How does a small protein hold on to a surface that is part greasy helix and part strand edge? The nonpolar side chains need cover from water, the strand's backbone needs hydrogen-bond partners, and the acidic groups nearby must be accommodated. That is the problem at this site on a putative pterin-4-alpha-carbinolamine dehydratase.

The target sequence is: MATQTPEPQSPETLTKKKCEPCEGGVDPYTREQSEAQLKNLPGWKLTDDGQRIRKQWTVKDFMAGMDFFNKCAEVAEADGHHPDLHIEGYRNASVELWTHAIGGLSENDFILAAKIDQLPIETKE

The starting design, a 66-residue minibinder, is: MRRSPRFIIEGDDDEITIRAPADVDLRRIARLLLRFVRRGYDVTVSFRDDDGRPGSFLYIYLRRRR

Backbone model:
């Protein structure tokens, strides 16, 4: 028996947690574990290498993107875990999450994804 | 004595880096960023990984689409 797949956590469970420092002694989520967890996080997708998760929005305008990114920064600072934030073109906003210390995905990435999903964002109608 | 947060701008035509205070309000610099976006730059906002220290800088990368 190789390894046990942890039960996917609900968004409600994830948002009640706080990110813990990740100190290299923790194995990254496998692709299978990540895909299972992502079933509870609609719109978040695993990158081809399995090391990051990403979600994209078409925001109403550039200012809406900046408002959203300000809110992402507040959540990130509160939890001590930080995403990469991108705007491509005027309105293609995306958030990318990964854990630098382990070179992959940790529970922190999914906690932050769930918290970011709670944030208000003005999208194109 | 109060001093305004400073922005440090470096780079070349292909990639411009703006180093800002970690608590910068992105709305206050949105007009500047939009001028670059209109000229074909994509924007990345990245936090400095300074071991979680408060007052870390926030880095804004403006990369020309090619």
């Amino acid at each position: 028996m190789a390894t046990q797949t942890p039960e996917p956590q609900s968004p409600e469970t994830l948002t009640k947690k706080k990110c813990e420092p990740c100190e290299g002694g923790v194995d990254p989520y496998t692709r299978e574990q990540s895909e299972a967890q992502l079933k509870n996080l609609p719109g978040w997708k695993l990158t081809d290498d399995g090391q990051r998760i990403r979600k994209q929005w078409t925001v109403k305008d550039f200012m809406a993107g900046m408002d959203f990114f300000n809110k992402c920064a507040e959540v990130a600072e509160a939890d001590g875990h930080h995403p990469d934030l991108h705007i491509e073109g005027y309105r293609n906003a995306s958030v990318e999450l990964w854990t630098h210390a382990i070179g992959g995905l940790s529970e922190n990435d999914f906690i932050l994804a769930a918290k970011i999903d709670q944030l208000p964002i003005e999208t194109k109608e | 004595m109060r001093r305004s947060p400073r922005f440090i701008i470096e780079g070349d035509d292909d990639e411009i880096t703006i180093r800002a205070p970690a608590d910068v309000d992105l709305r206050r610099i949105a007009r500047l960023l939009l001028r670059f976006v209109r000229r074909g730059y994509d924007v990345t906002v990245s936090f400095r990984d300074d071991d979680g220290r408060p007052g870390s800088f926030l880095y804004i990368y403006l990369r020309r689409r090619r």

Every structure and binding outcome here comes from computation, and none from experiment.

The binder's first helix lies against the target's F62, M63, M66, F69, N70 and Y90, while its third strand pairs with the target's L85 and I87. Each trial makes one or more swaps in the template, the best binder so far, and is judged against it.

What happens with L26E and V37N, both in the binder's helix? Computed binding goes down sharply. The binder's L26 touches the target's M66, F69 and N70, but glutamate reaches only N70 and loses the backbone hydrogen bond to it. Asparagine at 37 keeps the target's F62 and loses Y90. Both swaps put polar groups against greasy surface, a likely cost.

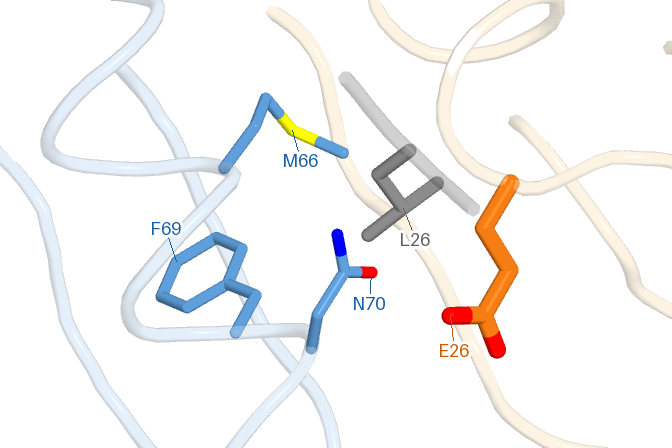
L26E beside the target's M66, F69 and N70, with the old side chain gray, the new one orange and target residues blue. These views use one predicted model apiece and draw its polar contacts as dashes; the text follows the consensus of the predictions, so the two can differ.

How do V43T and F47I fare in the binder's third strand? They are predicted to weaken binding. Threonine keeps the backbone bond to the target's I87 and adds contact with that residue. Isoleucine still meets the target's A73 and H82 but loses P83. The missing ring may matter, though threonine's polarity could too.

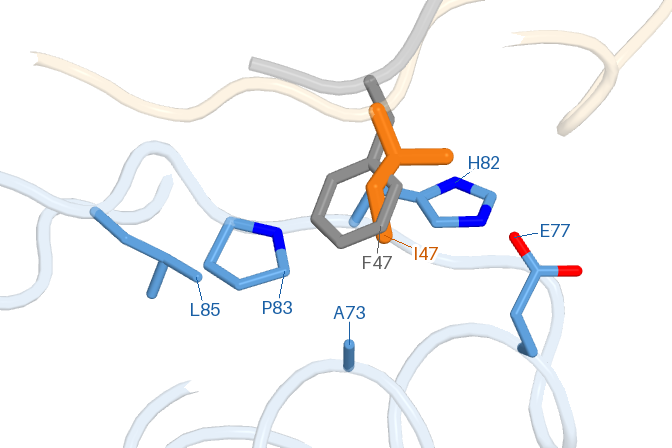
F47I with the target's A73, E77, H82, P83 and L85.

And D25A together with F47S? This is a predicted loss. Alanine, in a binder loop, cannot make aspartate's hydrogen bond to the target's N70. Serine retains only the target's H82, giving up A73 and P83. Either the lost bond or the uncovered surface could be responsible.

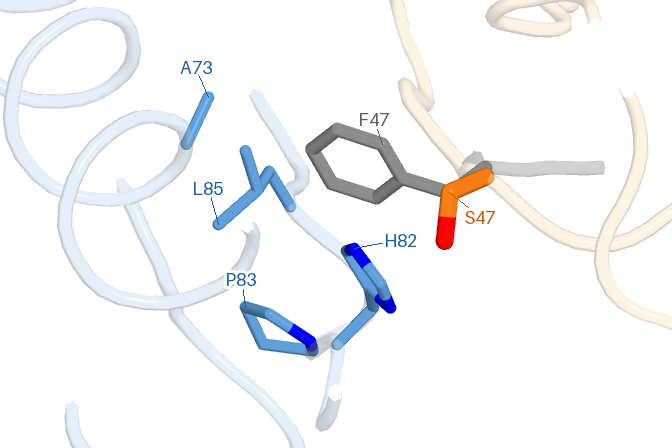
F47S with the target's A73, H82, P83 and L85.

What does V45Y do, midway along the binder's third strand? Computed binding goes down. Tyrosine keeps valine's backbone bond and contact with the target's L85 and also reaches M66 and F69, while the binder's A30 loses the target's F62. The added contacts do not explain a loss; perhaps the ring crowds the helix.

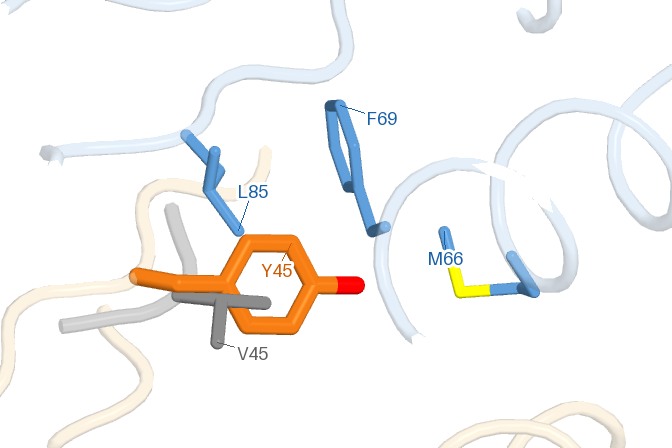
V45Y with the target's M66, F69 and L85.

What about F47W? It is predicted to strengthen binding, and it enters the template. Tryptophan keeps phenylalanine's contacts with the target's A73, H82 and P83, adds L85 and forms a hydrogen bond to E77. Its broader ring probably covers more surface, and its NH offers the acid a donor that phenylalanine lacks. Some helix contacts shift as well.

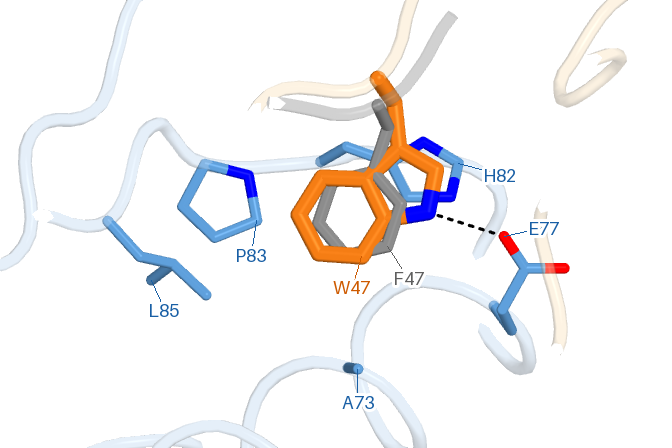
F47W with the target's A73, E77, H82, P83 and L85.

Where do P5Y and V45I take this template? Computed binding stays about level, so neither is kept. Binder loop position 5 has no lasting target contact either way. Isoleucine holds the target's L85 and adds M66, while the binder's D25 loses its bond to the target's N70.

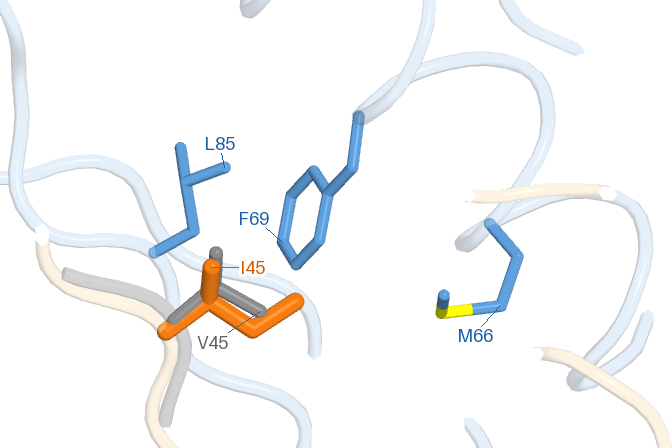
V45I with the target's M66, F69 and L85.

How about V37A with R48Q? The pair is predicted to be harmless but no help, and the template stands. Alanine still touches the target's F62 and Y90, and the binder's L34 picks up the target's M63 and Y90, although the bond from the binder's D25 drops out. Strand position 48 of the binder stays clear of the target.

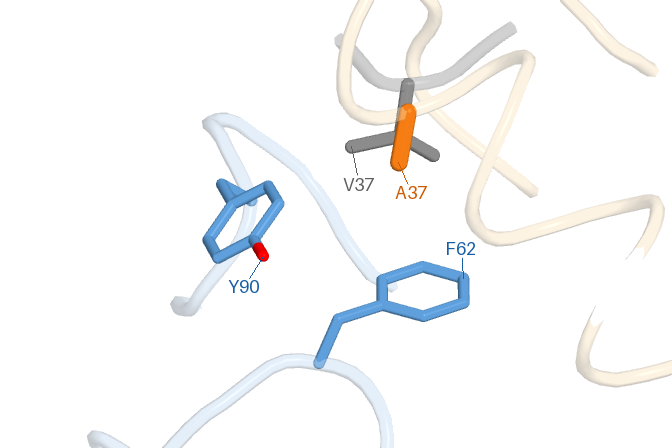
V37A with the target's F62 and Y90.

What if V37A is paired with S46R? The result is a predicted gain, and both swaps join the template. The contacts around the helix change as in the previous trial. On the binder's strand, serine's hydrogen bond to the target's D84 becomes a salt bridge, with arginine also resting against that residue. The comparison points toward the charge pairing, although S46R is never tried alone.

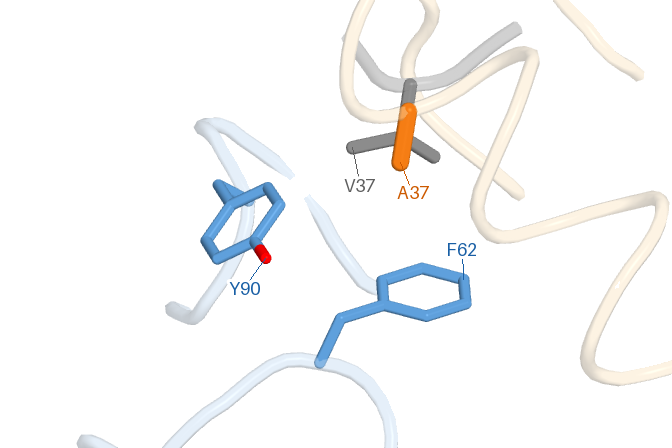
V37A with the target's F62 and Y90.

What comes of L33V with V45I? Computed binding goes up, and both are carried forward. Valine, in the binder's helix, keeps the target's F62 but gives up M66, and isoleucine preserves the hold on the target's L85. The binder's D25 regains its bond to the target's N70, and the binder's R38 meets the target's Y90. Since V45I brought no gain in its earlier pairing, a smaller helix residue may complement a larger strand residue, but the credit cannot be divided.

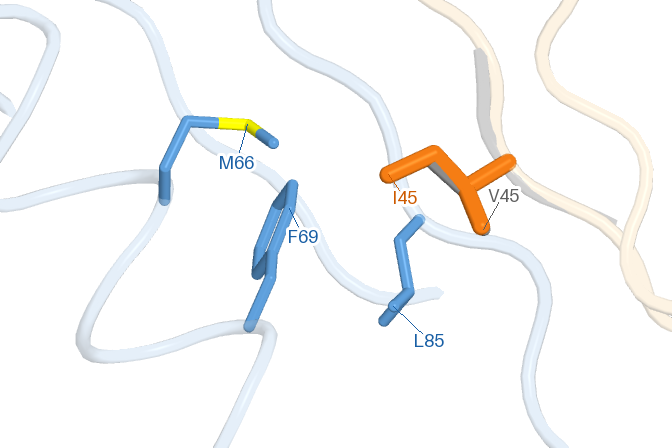
V45I with the target's M66, F69 and L85.

Do P5Y and D51R make a difference? Predicted binding is essentially unchanged, and the template stays. Both sit in binder loops without lasting target contact before or after, which probably explains why even a charge reversal passes unnoticed.

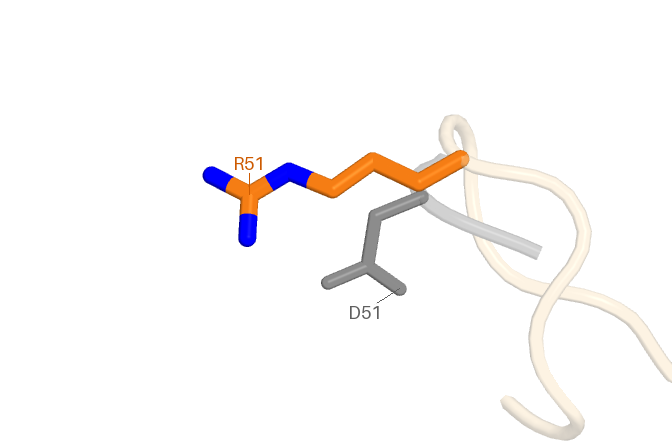
D51R, with no target residue near enough to be drawn.

What is the effect of D25Y? It is predicted to be harmful. Tyrosine only grazes the target's N70 and E74, whereas aspartate hydrogen-bonds to N70, and the binder's R38 loses the target's Y90. That hydrogen bond has vanished before without an overall penalty, so the ring's poor fit may also contribute.

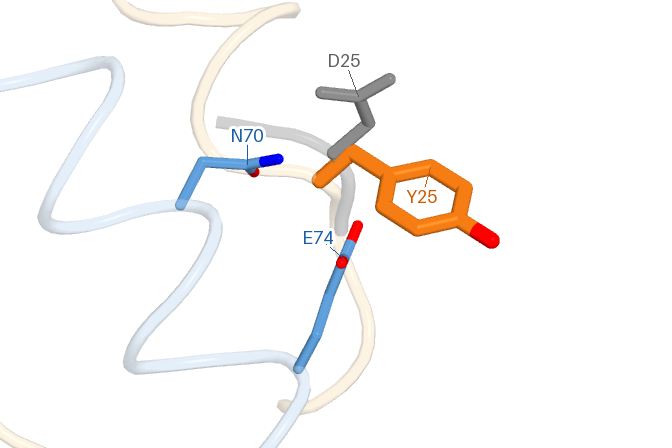
D25Y with the target's N70 and E74.

How does the template respond to L26T and T44S? The predicted loss is large. Threonine at 26 hydrogen-bonds to the target's N70 but lacks leucine's contact with F69. Serine, on the binder's strand, keeps the bond to the target's H86 but no longer nestles against it. The binder's D25, R38 and W47 each lose contact as well. Both swaps remove nonpolar bulk, which the remaining hydrogen bonds apparently cannot replace.

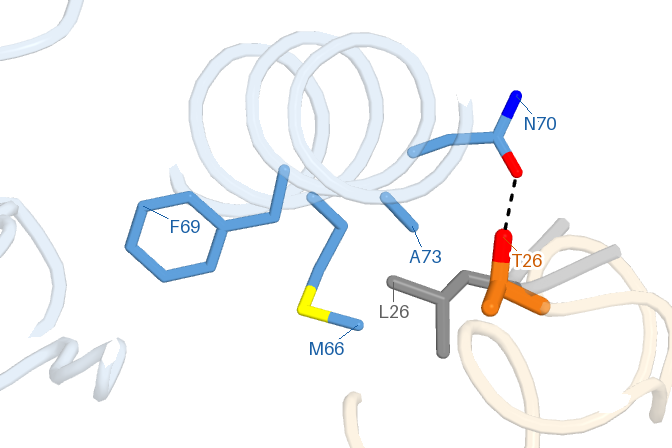
L26T with the target's M66, F69, N70 and A73.

What follows from T17I and R48Q? Computed binding hardly moves, and neither is adopted. These positions, on the binder's second and third strands, do not engage the target. The binder's R46 sits less snugly against the target's D84 but keeps its salt bridge.

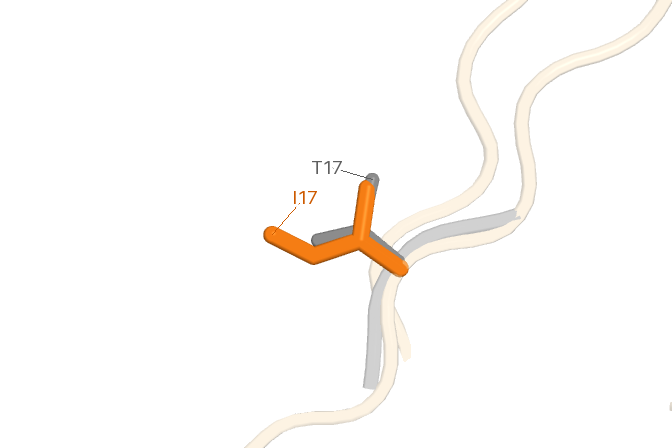
T17I, with no target residue near enough to be drawn.

And R38P with V43I? Together they are predicted to weaken binding. Isoleucine keeps the target's F62 and the backbone bond to I87, and adds M66. Proline merely brushes the target's Y90, which arginine leaned on. The binder's L34 and A37 also lose that tyrosine, and A37 loses the target's F62. Proline lacks a backbone NH and may distort the helix, though isoleucine's bulk could also displace it.

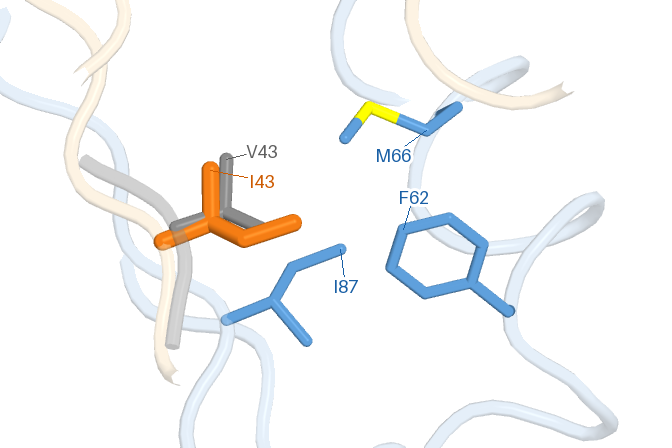
V43I with the target's F62, M66 and I87.

What does R48Q do by itself? It is predicted to be harmless, with no gain to earn it a place. Neither side chain holds the target, and the binder's R46 again loosens against the target's D84 without losing the salt bridge.

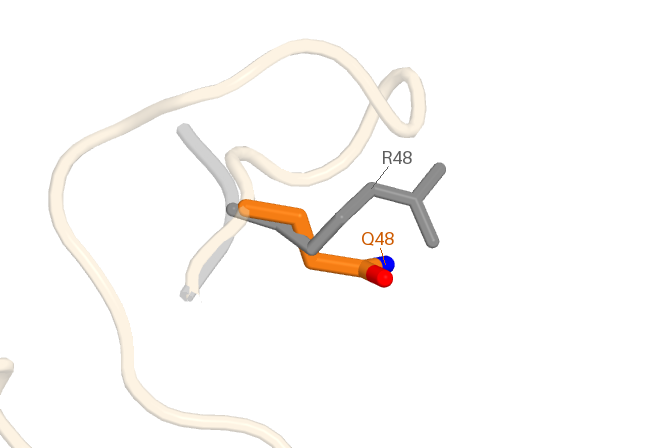
R48Q, with no target residue near enough to be drawn.

How do L26P and R38Q turn out? Computed binding falls steeply. Proline loses the target's F69 and the backbone bond to N70, which it has no NH to donate, while glutamine scarcely reaches the target's Y90. The binder's D25, V43 and I45 lose contacts too. All the large losses involve replacing the binder's L26, which suggests an anchor, although each also includes another swap.

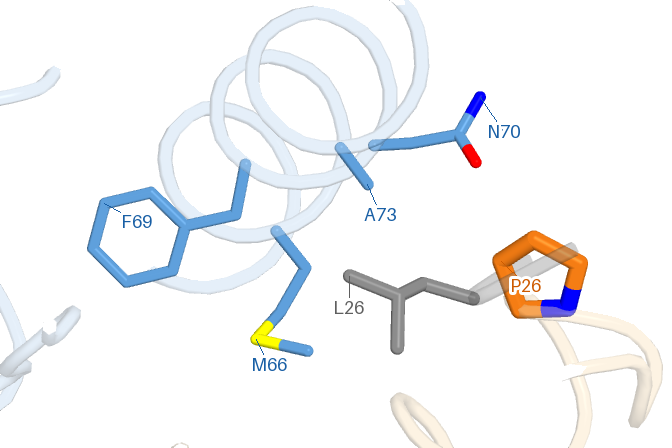
L26P with the target's M66, F69, N70 and A73.

The best design overall carries L33V, V37A, V45I, S46R and F47W. It is predicted to bind far more strongly than the start, with a confidently modelled interface.

Its sequence is: MRRSPRFIIEGDDDEITIRAPADVDLRRIARLVLRFARRGYDVTIRWRDDDGRPGSFLYIYLRRRR

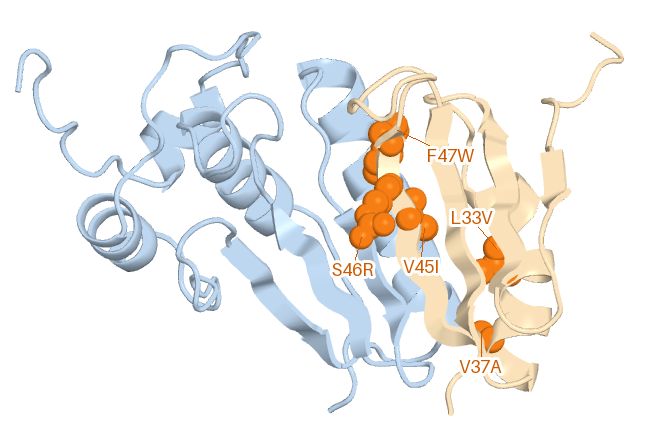
The final complex, with the target pale blue, the binder pale orange and side chains that differ from the start as orange spheres.

So what does this target want? Along the binder's helix, the predictions favor leucine at 26, against the target's F69 and with its backbone bonded to N70. They favor nonpolar residues over the target's F62, M63, M66 and Y90: alanine at binder positions 30 and 37, valine at 33 and leucine at 34. The best design also keeps aspartate at 25 for the target's N70 and arginine at 38 for its Y90.

Along the binder's strand, they favor backbone pairing with the target's I87 and L85 through valine at 43 and isoleucine at 45, with threonine at 44 facing the target's H86. Arginine at 46 suits the target's D84. The clearest single gain is tryptophan at 47, whose ring covers the target's A73, H82, P83 and L85 while bonding to E77.

The predictions argue against tyrosine at binder positions 25 and 45. Less directly, since these came in pairs, they discourage polar residues or proline at 26, proline at 38 and smaller side chains at 47. The swaps tried at 5, 17, 48 and 51, away from the interface, offer no predicted benefit.